Edits to a minibinder against a Streptomyces acyl-CoA dehydrogenase

A phenylalanine near the start of the target chain marked one side of the binding site, offering an aromatic face next to a charged arginine. The target was an acyl-CoA dehydrogenase from an unclassified Streptomyces, possibly a single domain of it, and the binder was a helical protein of 89 residues. Every structure and binding outcome described here was computed, not measured.

Target sequence: MTDTAEPGGLQPCFRAAAAARNHGLPTALEDLRAEVCPDRVPSGPAGHVALPARMLEKEEGASGSTTVLSTPDGAIGFGRLASATPGAGEAACGAWDLGLVWVRLGQSCRLLDACLDYLRGRTVGGAALLMQQMVKGGLADAKADQLTVETLISGAEPGELSEATLAYAHDTLTGCDRALLRLLGAFGYRADGPGACAHASALVADAYVRRPDPEEVAA

Starting binder sequence: MSRKERVVKILKRYMKFFKKKLKKDNDDVIKKFEIGIEELKKAKDDDDFYEKFAIALDIIRELFKNYREEFKENGISDDKLDILESVGL

Predicted starting complex, target first:
Amino acid sequence: MTDTAEPGGLQPCFRAAAAARNHGLPTALEDLRAEVCPDRVPSGPAGHVALPARMLEKEEGASGSTTVLSTPDGAIGFGRLASATPGAGEAACGAWDLGLVWVRLGQSCRLLDACLDYLRGRTVGGAALLMQQMVKGGLADAKADQLTVETLISGAEPGELSEATLAYAHDTLTGCDRALLRLLGAFGYRADGPGACAHASALVADAYVRRPDPEEVAA
Amino acid sequence: MSRKERVVKILKRYMKFFKKKLKKDNDDVIKKFEIGIEELKKAKDDDDFYEKFAIALDIIRELFKNYREEFKENGISDDKLDILESVGL
């Protein structure tokens, strides 16, 4: 191994991103939590949580407010744990916050892979030519968004990036995923397809993203 | 900013990264990447742009693959290189 240029603080992020691309969002969230938050349930600024549904069932402190979204990659529960208090999230693990961007980047790459697979299989008549032109532009834009996020986060240690930068990265990925879904047409709206995965990814960001508010006093 | 300008800006950040981490000014693959960026700037329509963007992404993948050991000597882990190589499409 090299010198101290890349200490163990970043490895969980890279592994979780790979899990997201290869296996999807539920596996990636489980892996990230296990490595950076093994002893607690990470919660967002409003006390919300988004984790694989079976993990929330294990944490049976979750009240009846838990909602489950099924995706082809597994079920994600969204809710608020009874033990999750607003103050519990203040020591929010910088590795969790950074790792979530890496996970969602991996999931976005998985979505692009699915788009390519789907579009490659469709050779429908006259609409095909128009779709190829629009599709190439849309794919290029989505890849550019993914690369933008990667260059923002690739050199950063946990805790190094501001809340505003992390939020920007999350917003970029949400917009990227929505644009990719538009390339899928009606297939992108199916509850059992990649659209459900993209929707779950956006909801994960909604649960965890911290946004600076200039009106709030910085302590 | 146009799609072309945006992609060129991103690719130039990759070029800067490669030159910094590999410290190779006369390498054939790095020169191929420089040429790829200039060709992309000259793209005449969307089809030409997409082809040249795909070529540039292939060169990025080639750089991470061919110089994996050099990147590791400069402090980039195997796990990170696996991700960087795969994001390049």

Each design was compared with the parent sequence, meaning the best design up to that point.

1. The first design carried Y14N+D79W. Binder Tyr14, in helix 1, had lain against target Leu147 and Thr151 and hydrogen-bonded to Glu150. Binder Asp79, in helix 4, had touched target Phe14 and formed a salt bridge with Arg15. Predicted binding was greatly diminished, and no reliable pose emerged. Losing the tyrosine ring, fitting in a bulky indole, or both may have been responsible.

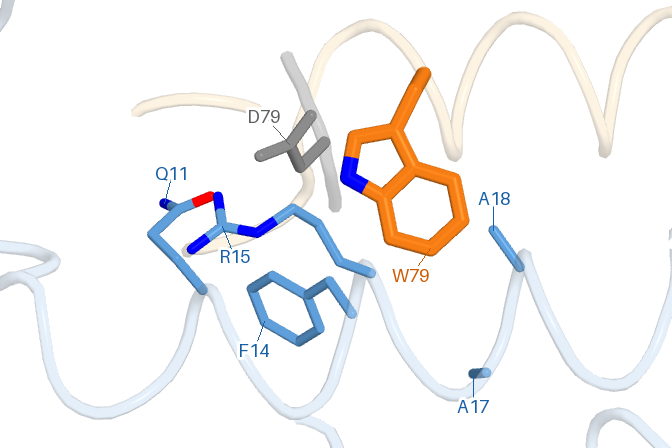
D79W superposed on the parent pose near target Gln11, Phe14 and Arg15, with the old side chain gray, the new one orange and target residues blue. Throughout, dashed lines are the polar contacts of just the one model drawn; a bond that most other predictions lack is treated as absent in the text.

2. R3N+R6E altered helix 1, where binder Arg3 had touched target Gly137 and paired with Asp141, and binder Arg6 had paired with target Asp145. The modelled interface was much less stable, with no dependable placement. Asparagine cannot form a salt bridge, and glutamate probably repelled this acidic patch.

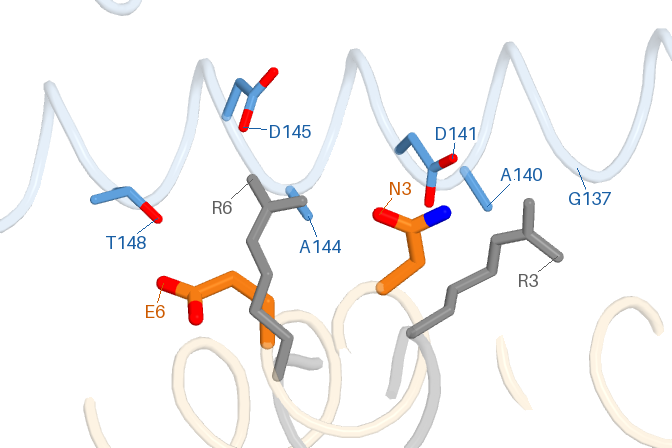
R3N+R6E superposed on the parent pose near target Asp141 and Asp145.

3. In K20R+D47S, binder Lys20 of helix 1 had lacked a steady target contact, while Asp47 of helix 3 had formed a salt bridge with target Lys136. According to the prediction, the edits made the binder far better at holding the target, and this design became the parent sequence. Arg20 reached target Asp3, and Ser47 only grazed target Gln133 and Lys136. Binder Lys80 also gained target Glu6, and binder Leu89 gained target Leu139. A small serine may have let helix 3 settle more favorably, although neither edit was tested alone.

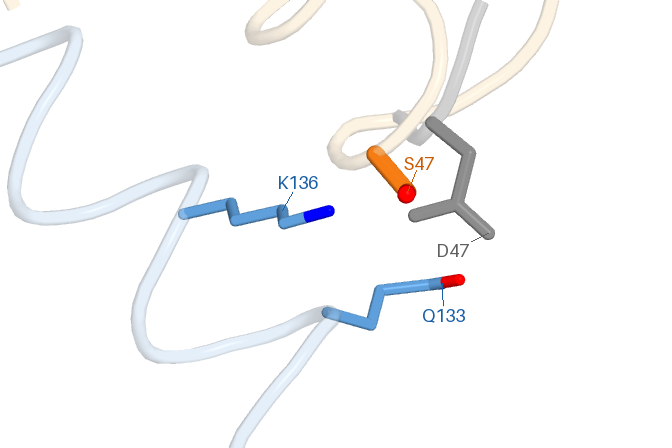
D47S beside target Gln133 and Lys136.

4. D46H+Y50E changed helix 3, where binder Asp46 had rested on target Gly137 and binder Tyr50 on target Lys136 and Leu139. The binder was expected to grip far more loosely than the parent sequence, and its position was uncertain. Glutamate could in principle pair with lysine, but it probably replaced the ring's nonpolar surface poorly. Histidine may also have crowded the backbone at the glycine.

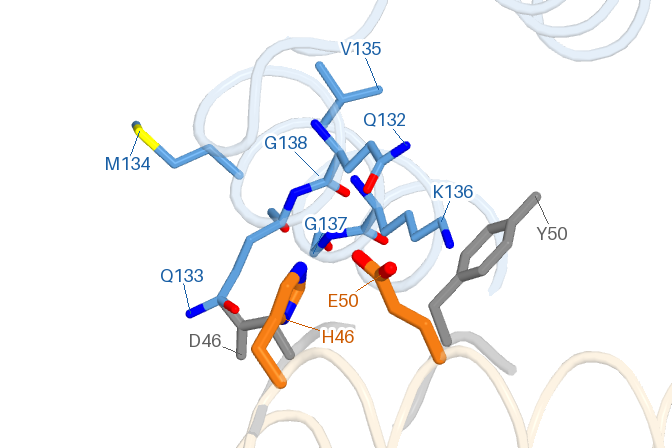
D46H+Y50E superposed on the parent pose near target Gln133, Lys136 and Gly137.

5. I55N+I83Q replaced binder Ile55 of helix 3, which had no stable target contact, and Ile83 of helix 4, which had leaned on target Phe14. Predicted binding was enhanced, and both edits passed into the new parent sequence. Asn55 stayed clear of the target, whereas Gln83 lay against target Trp102 and hydrogen-bonded to Glu150. Its long, neutral side chain plausibly suited this mixed aromatic and acidic site, though I55N may have contributed. Elsewhere, binder Asp45, Phe53 and Gly88 gained contacts with target Gln133, Ala144 and Lys143, respectively, while contacts with target Glu6 disappeared.

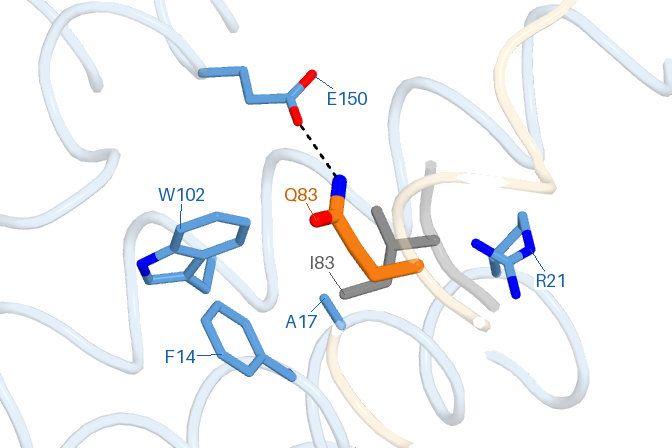
I83Q among target Phe14, Arg21, Trp102 and Glu150.

6. F33L+L89M involved binder Phe33 of helix 2, which had made no lasting target contact, and the terminal Leu89, which had nestled against target Leu139 and Lys143. The computed interface was much less stable. The binder took a different pose, in which neither new residue engaged the target. The branched leucine may have anchored the tail better than flexible methionine, or Phe33 may have supported the fold.

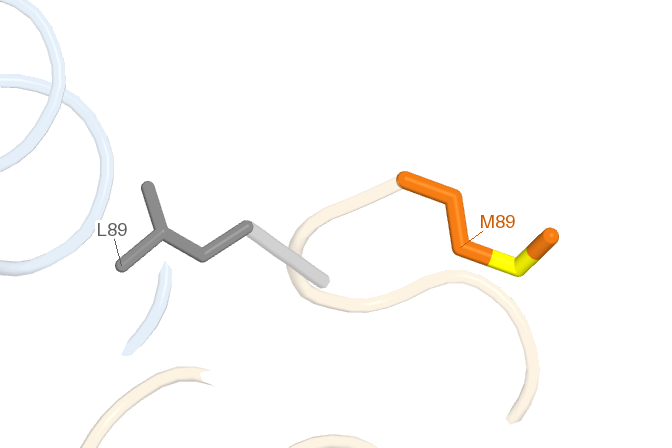
L89M with the old binder superposed on the new pose and no target residue near enough to draw.

7. R6N+R13E returned to helix 1. Binder Arg6 had touched target Ala144 and paired with Asp145, and binder Arg13 had touched target Thr151. The edits were predicted to make the binder far worse at holding the target. The pose shifted, Asn6 hydrogen-bonded to target Tyr168, and Glu13 found no steady partner. Binder Arg3 took over target Asp145, but binder Ile10 left target Leu147. Removing positive charge had probably loosened the helix from the acidic surface it faced.

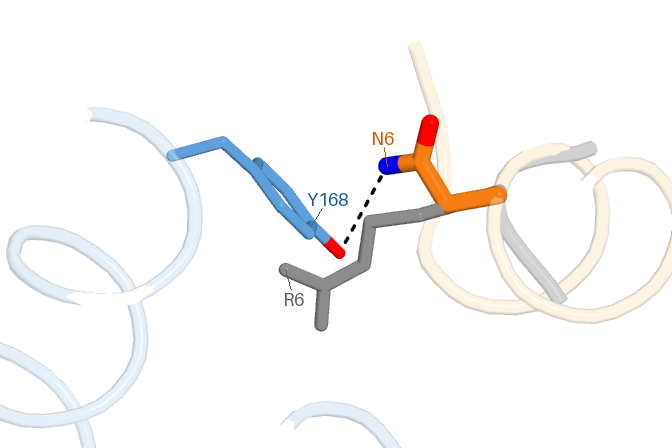
R6N near target Tyr168, with the old binder superposed on the new pose.

8. F49K+F64V replaced aromatic residues in helix 3: binder Phe49 had covered target Ala140, and binder Phe64 had brushed target Met1. The predicted grip was far looser than that of the parent sequence. Lys49 kept Ala140 and formed a salt bridge with target Asp141, while Val64 had no steady contact. However, the pose moved, and binder Arg6 lost target Ala144 and Asp145. The new ion pair apparently did not compensate for the lost aromatic packing.

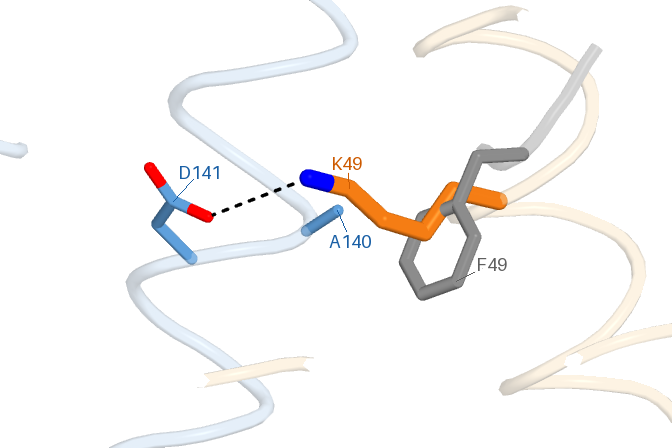
F49K beside target Ala140 and Asp141.

9. In D45N+F53E, binder Asp45, in the loop before helix 3, had hydrogen-bonded to target Gln133. Binder Phe53, within that helix, had spanned target Ala140, Lys143, Ala144 and Leu147. Predicted binding was sharply diminished, without a trustworthy pose. Placing a carboxylate on this largely nonpolar patch was the likelier cause, since asparagine can still form hydrogen bonds.

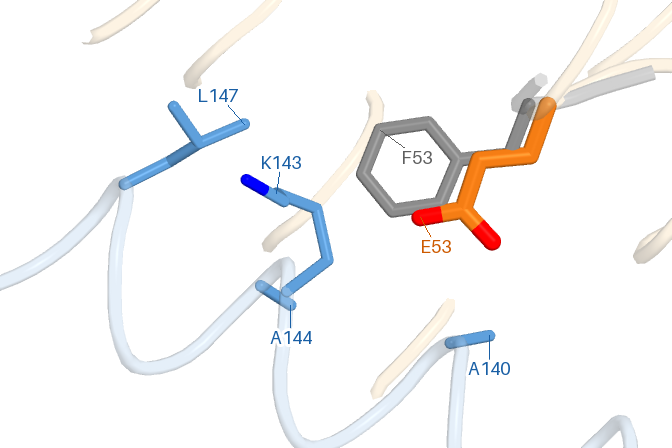
F53E superposed on the parent pose near target Ala140, Lys143, Ala144 and Leu147.

10. F64L+D79V altered binder Phe64, which had skimmed target Met1, and binder Asp79, which had touched target Phe14 and paired with Arg15. The modelled interface was about as stable as before, and the parent sequence was retained. Leu64 made no steady contact, while Val79 still touched Phe14 and Arg15. Binder Tyr14 regained target Leu147 and Thr151, as binder Arg13 lost target Thr151 and binder Leu89 lost target Leu139. The salt bridge thus seemed dispensable when a compact side chain maintained the packing.

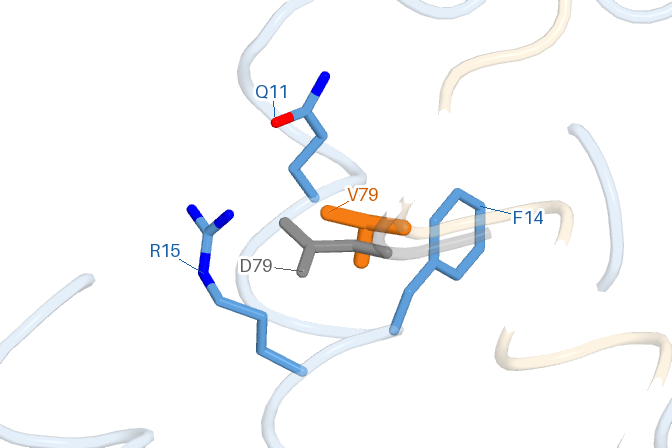
D79V beside target Gln11, Phe14 and Arg15.

11. R13K+L57Q changed binder Arg13, which had met target Thr151, and Leu57 of helix 3, which had lain along target Lys143. According to the prediction, the binder became far worse at holding the target and could not be placed reliably. Because lysine preserved the charge, the loss may have reflected arginine's particular shape or the need for a nonpolar partner for the hydrocarbon stem of Lys143.

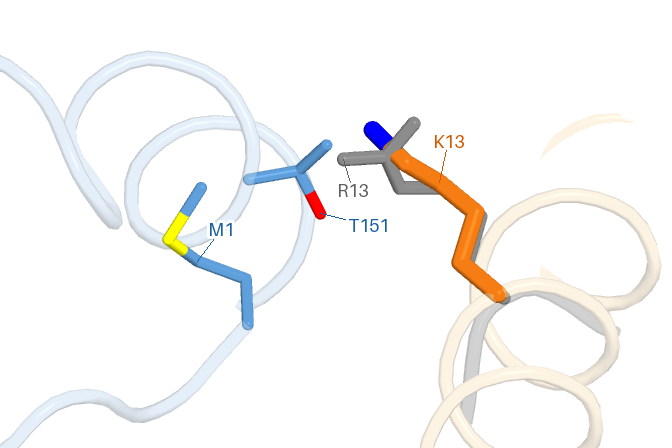
R13K near target Met1 and Thr151.

12. In Y14I+F49W, binder Tyr14 had contacted target Met1 in the parent sequence, and binder Phe49 had sat on target Ala140. The expected grip was much looser, and no convincing pose was found. Isoleucine lacked the tyrosine's reach and hydroxyl, and tryptophan may have been too large for the space over Ala140.

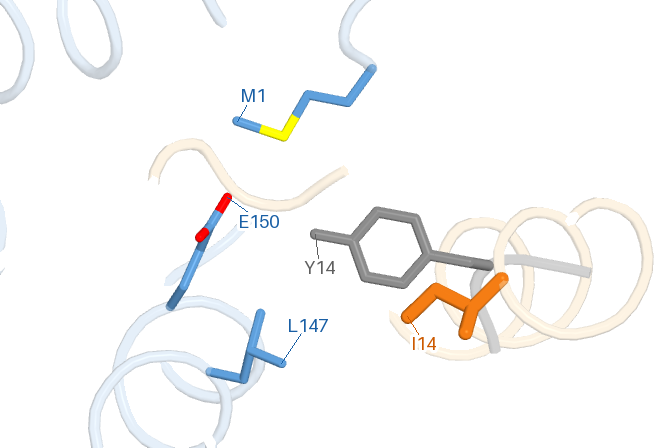
Y14I near target Met1, Leu147 and Glu150.

13. D46Y+I76Y replaced binder Asp46, which had touched target Gln133 and Gly137 and made a backbone hydrogen bond to Gln133, and the loop residue Ile76, which had no steady target partner. Predicted binding was greatly diminished. Tyr46 still touched Gln133 and Gly137, while Tyr76 lightly met target Asp3 and Glu6. Binder Ser47, Phe53 and Leu89 lost their contacts with target Gln133, Ala144 and Leu139, respectively. A ring at position 46 may have wedged helix 3 outward, consistent with the histidine design.

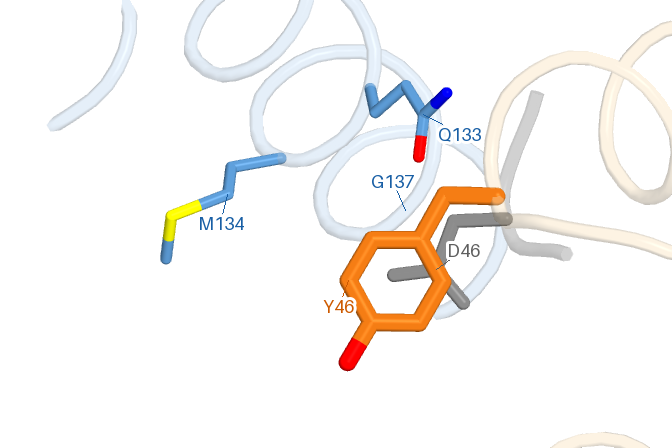
D46Y beside target Gln133, Met134 and Gly137.

14. Y50F+F53R altered binder Tyr50, which had lain on target Lys136 and Leu139, and binder Phe53, which had covered target Ala140, Lys143, Ala144 and Leu147. The computed interface was far less stable, and the pose was unresolved. Y50F removed only a hydroxyl, so the likelier cause was a positive charge on nonpolar surface beside Lys143.

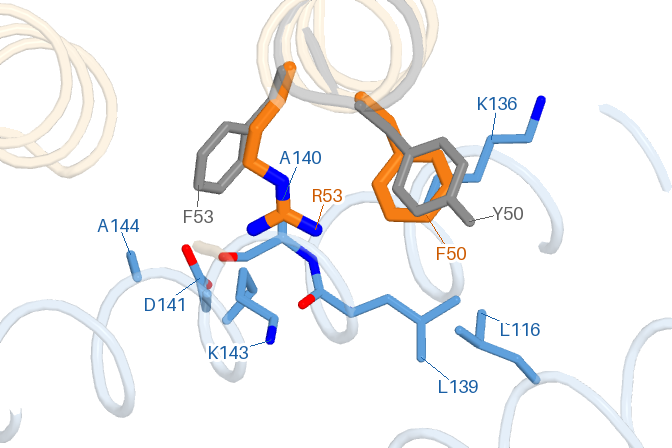
Y50F+F53R superposed on the parent pose near target Lys136, Leu139, Ala140 and Lys143.

15. F53A+Q83E removed the binder ring that had stretched from target Ala140 to Leu147, along with binder Gln83, which had engaged target Trp102 and Glu150. The edits were predicted to make the binder far worse at holding the target, with no credible pose. Alanine probably left the nonpolar patch uncovered, and glutamate would have set a negative charge against Glu150.

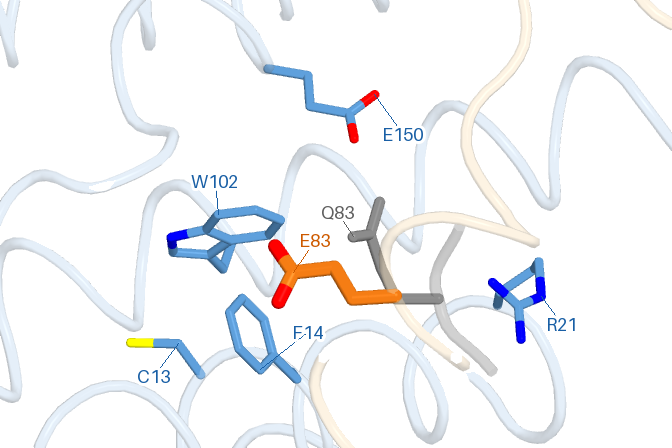
Q83E superposed on the parent pose near target Arg21, Trp102 and Glu150.

The best design overall was design 5, carrying K20R+D47S+I55N+I83Q. Its interface was confidently modelled, and its predicted binding was far better than that of the starting binder.

Final binder sequence: MSRKERVVKILKRYMKFFKRKLKKDNDDVIKKFEIGIEELKKAKDDSDFYEKFANALDIIRELFKNYREEFKENGISDDKLDQLESVGL

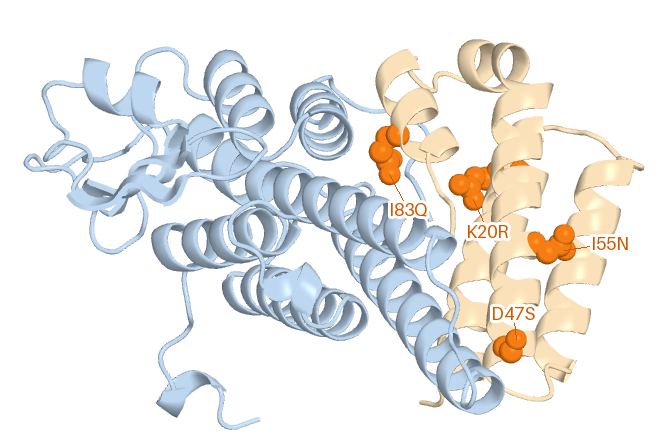
The whole final complex, with the target pale blue, the binder pale orange and side chains differing from the start as orange spheres.

Because edits came in pairs, preferences at single positions remained inferences. The predictions favored a nonpolar core on target Leu139, Ala140, Lys143, Ala144 and Leu147, supplied by binder Phe49, Tyr50, Phe53 and Leu57 and flanked by Ile10 and Leu89. Around it, they favored binder Arg3 and Arg6 opposite target Asp141 and Asp145, with Arg13 and Tyr14 retained further along helix 1. Small polar residues at binder positions 46 and 47 suited the surface around target Gln133 and Lys136, where binder Glu51 supplied a salt bridge in the final model. A neutral glutamine at binder position 83 suited target Trp102 and Glu150, and a compact aspartate or valine at 79 suited target Phe14 and Arg15. The predictions argued against charging or shrinking the aromatic core, placing rings at binder position 46, and bringing acidic side chains up to target Asp145 or Glu150.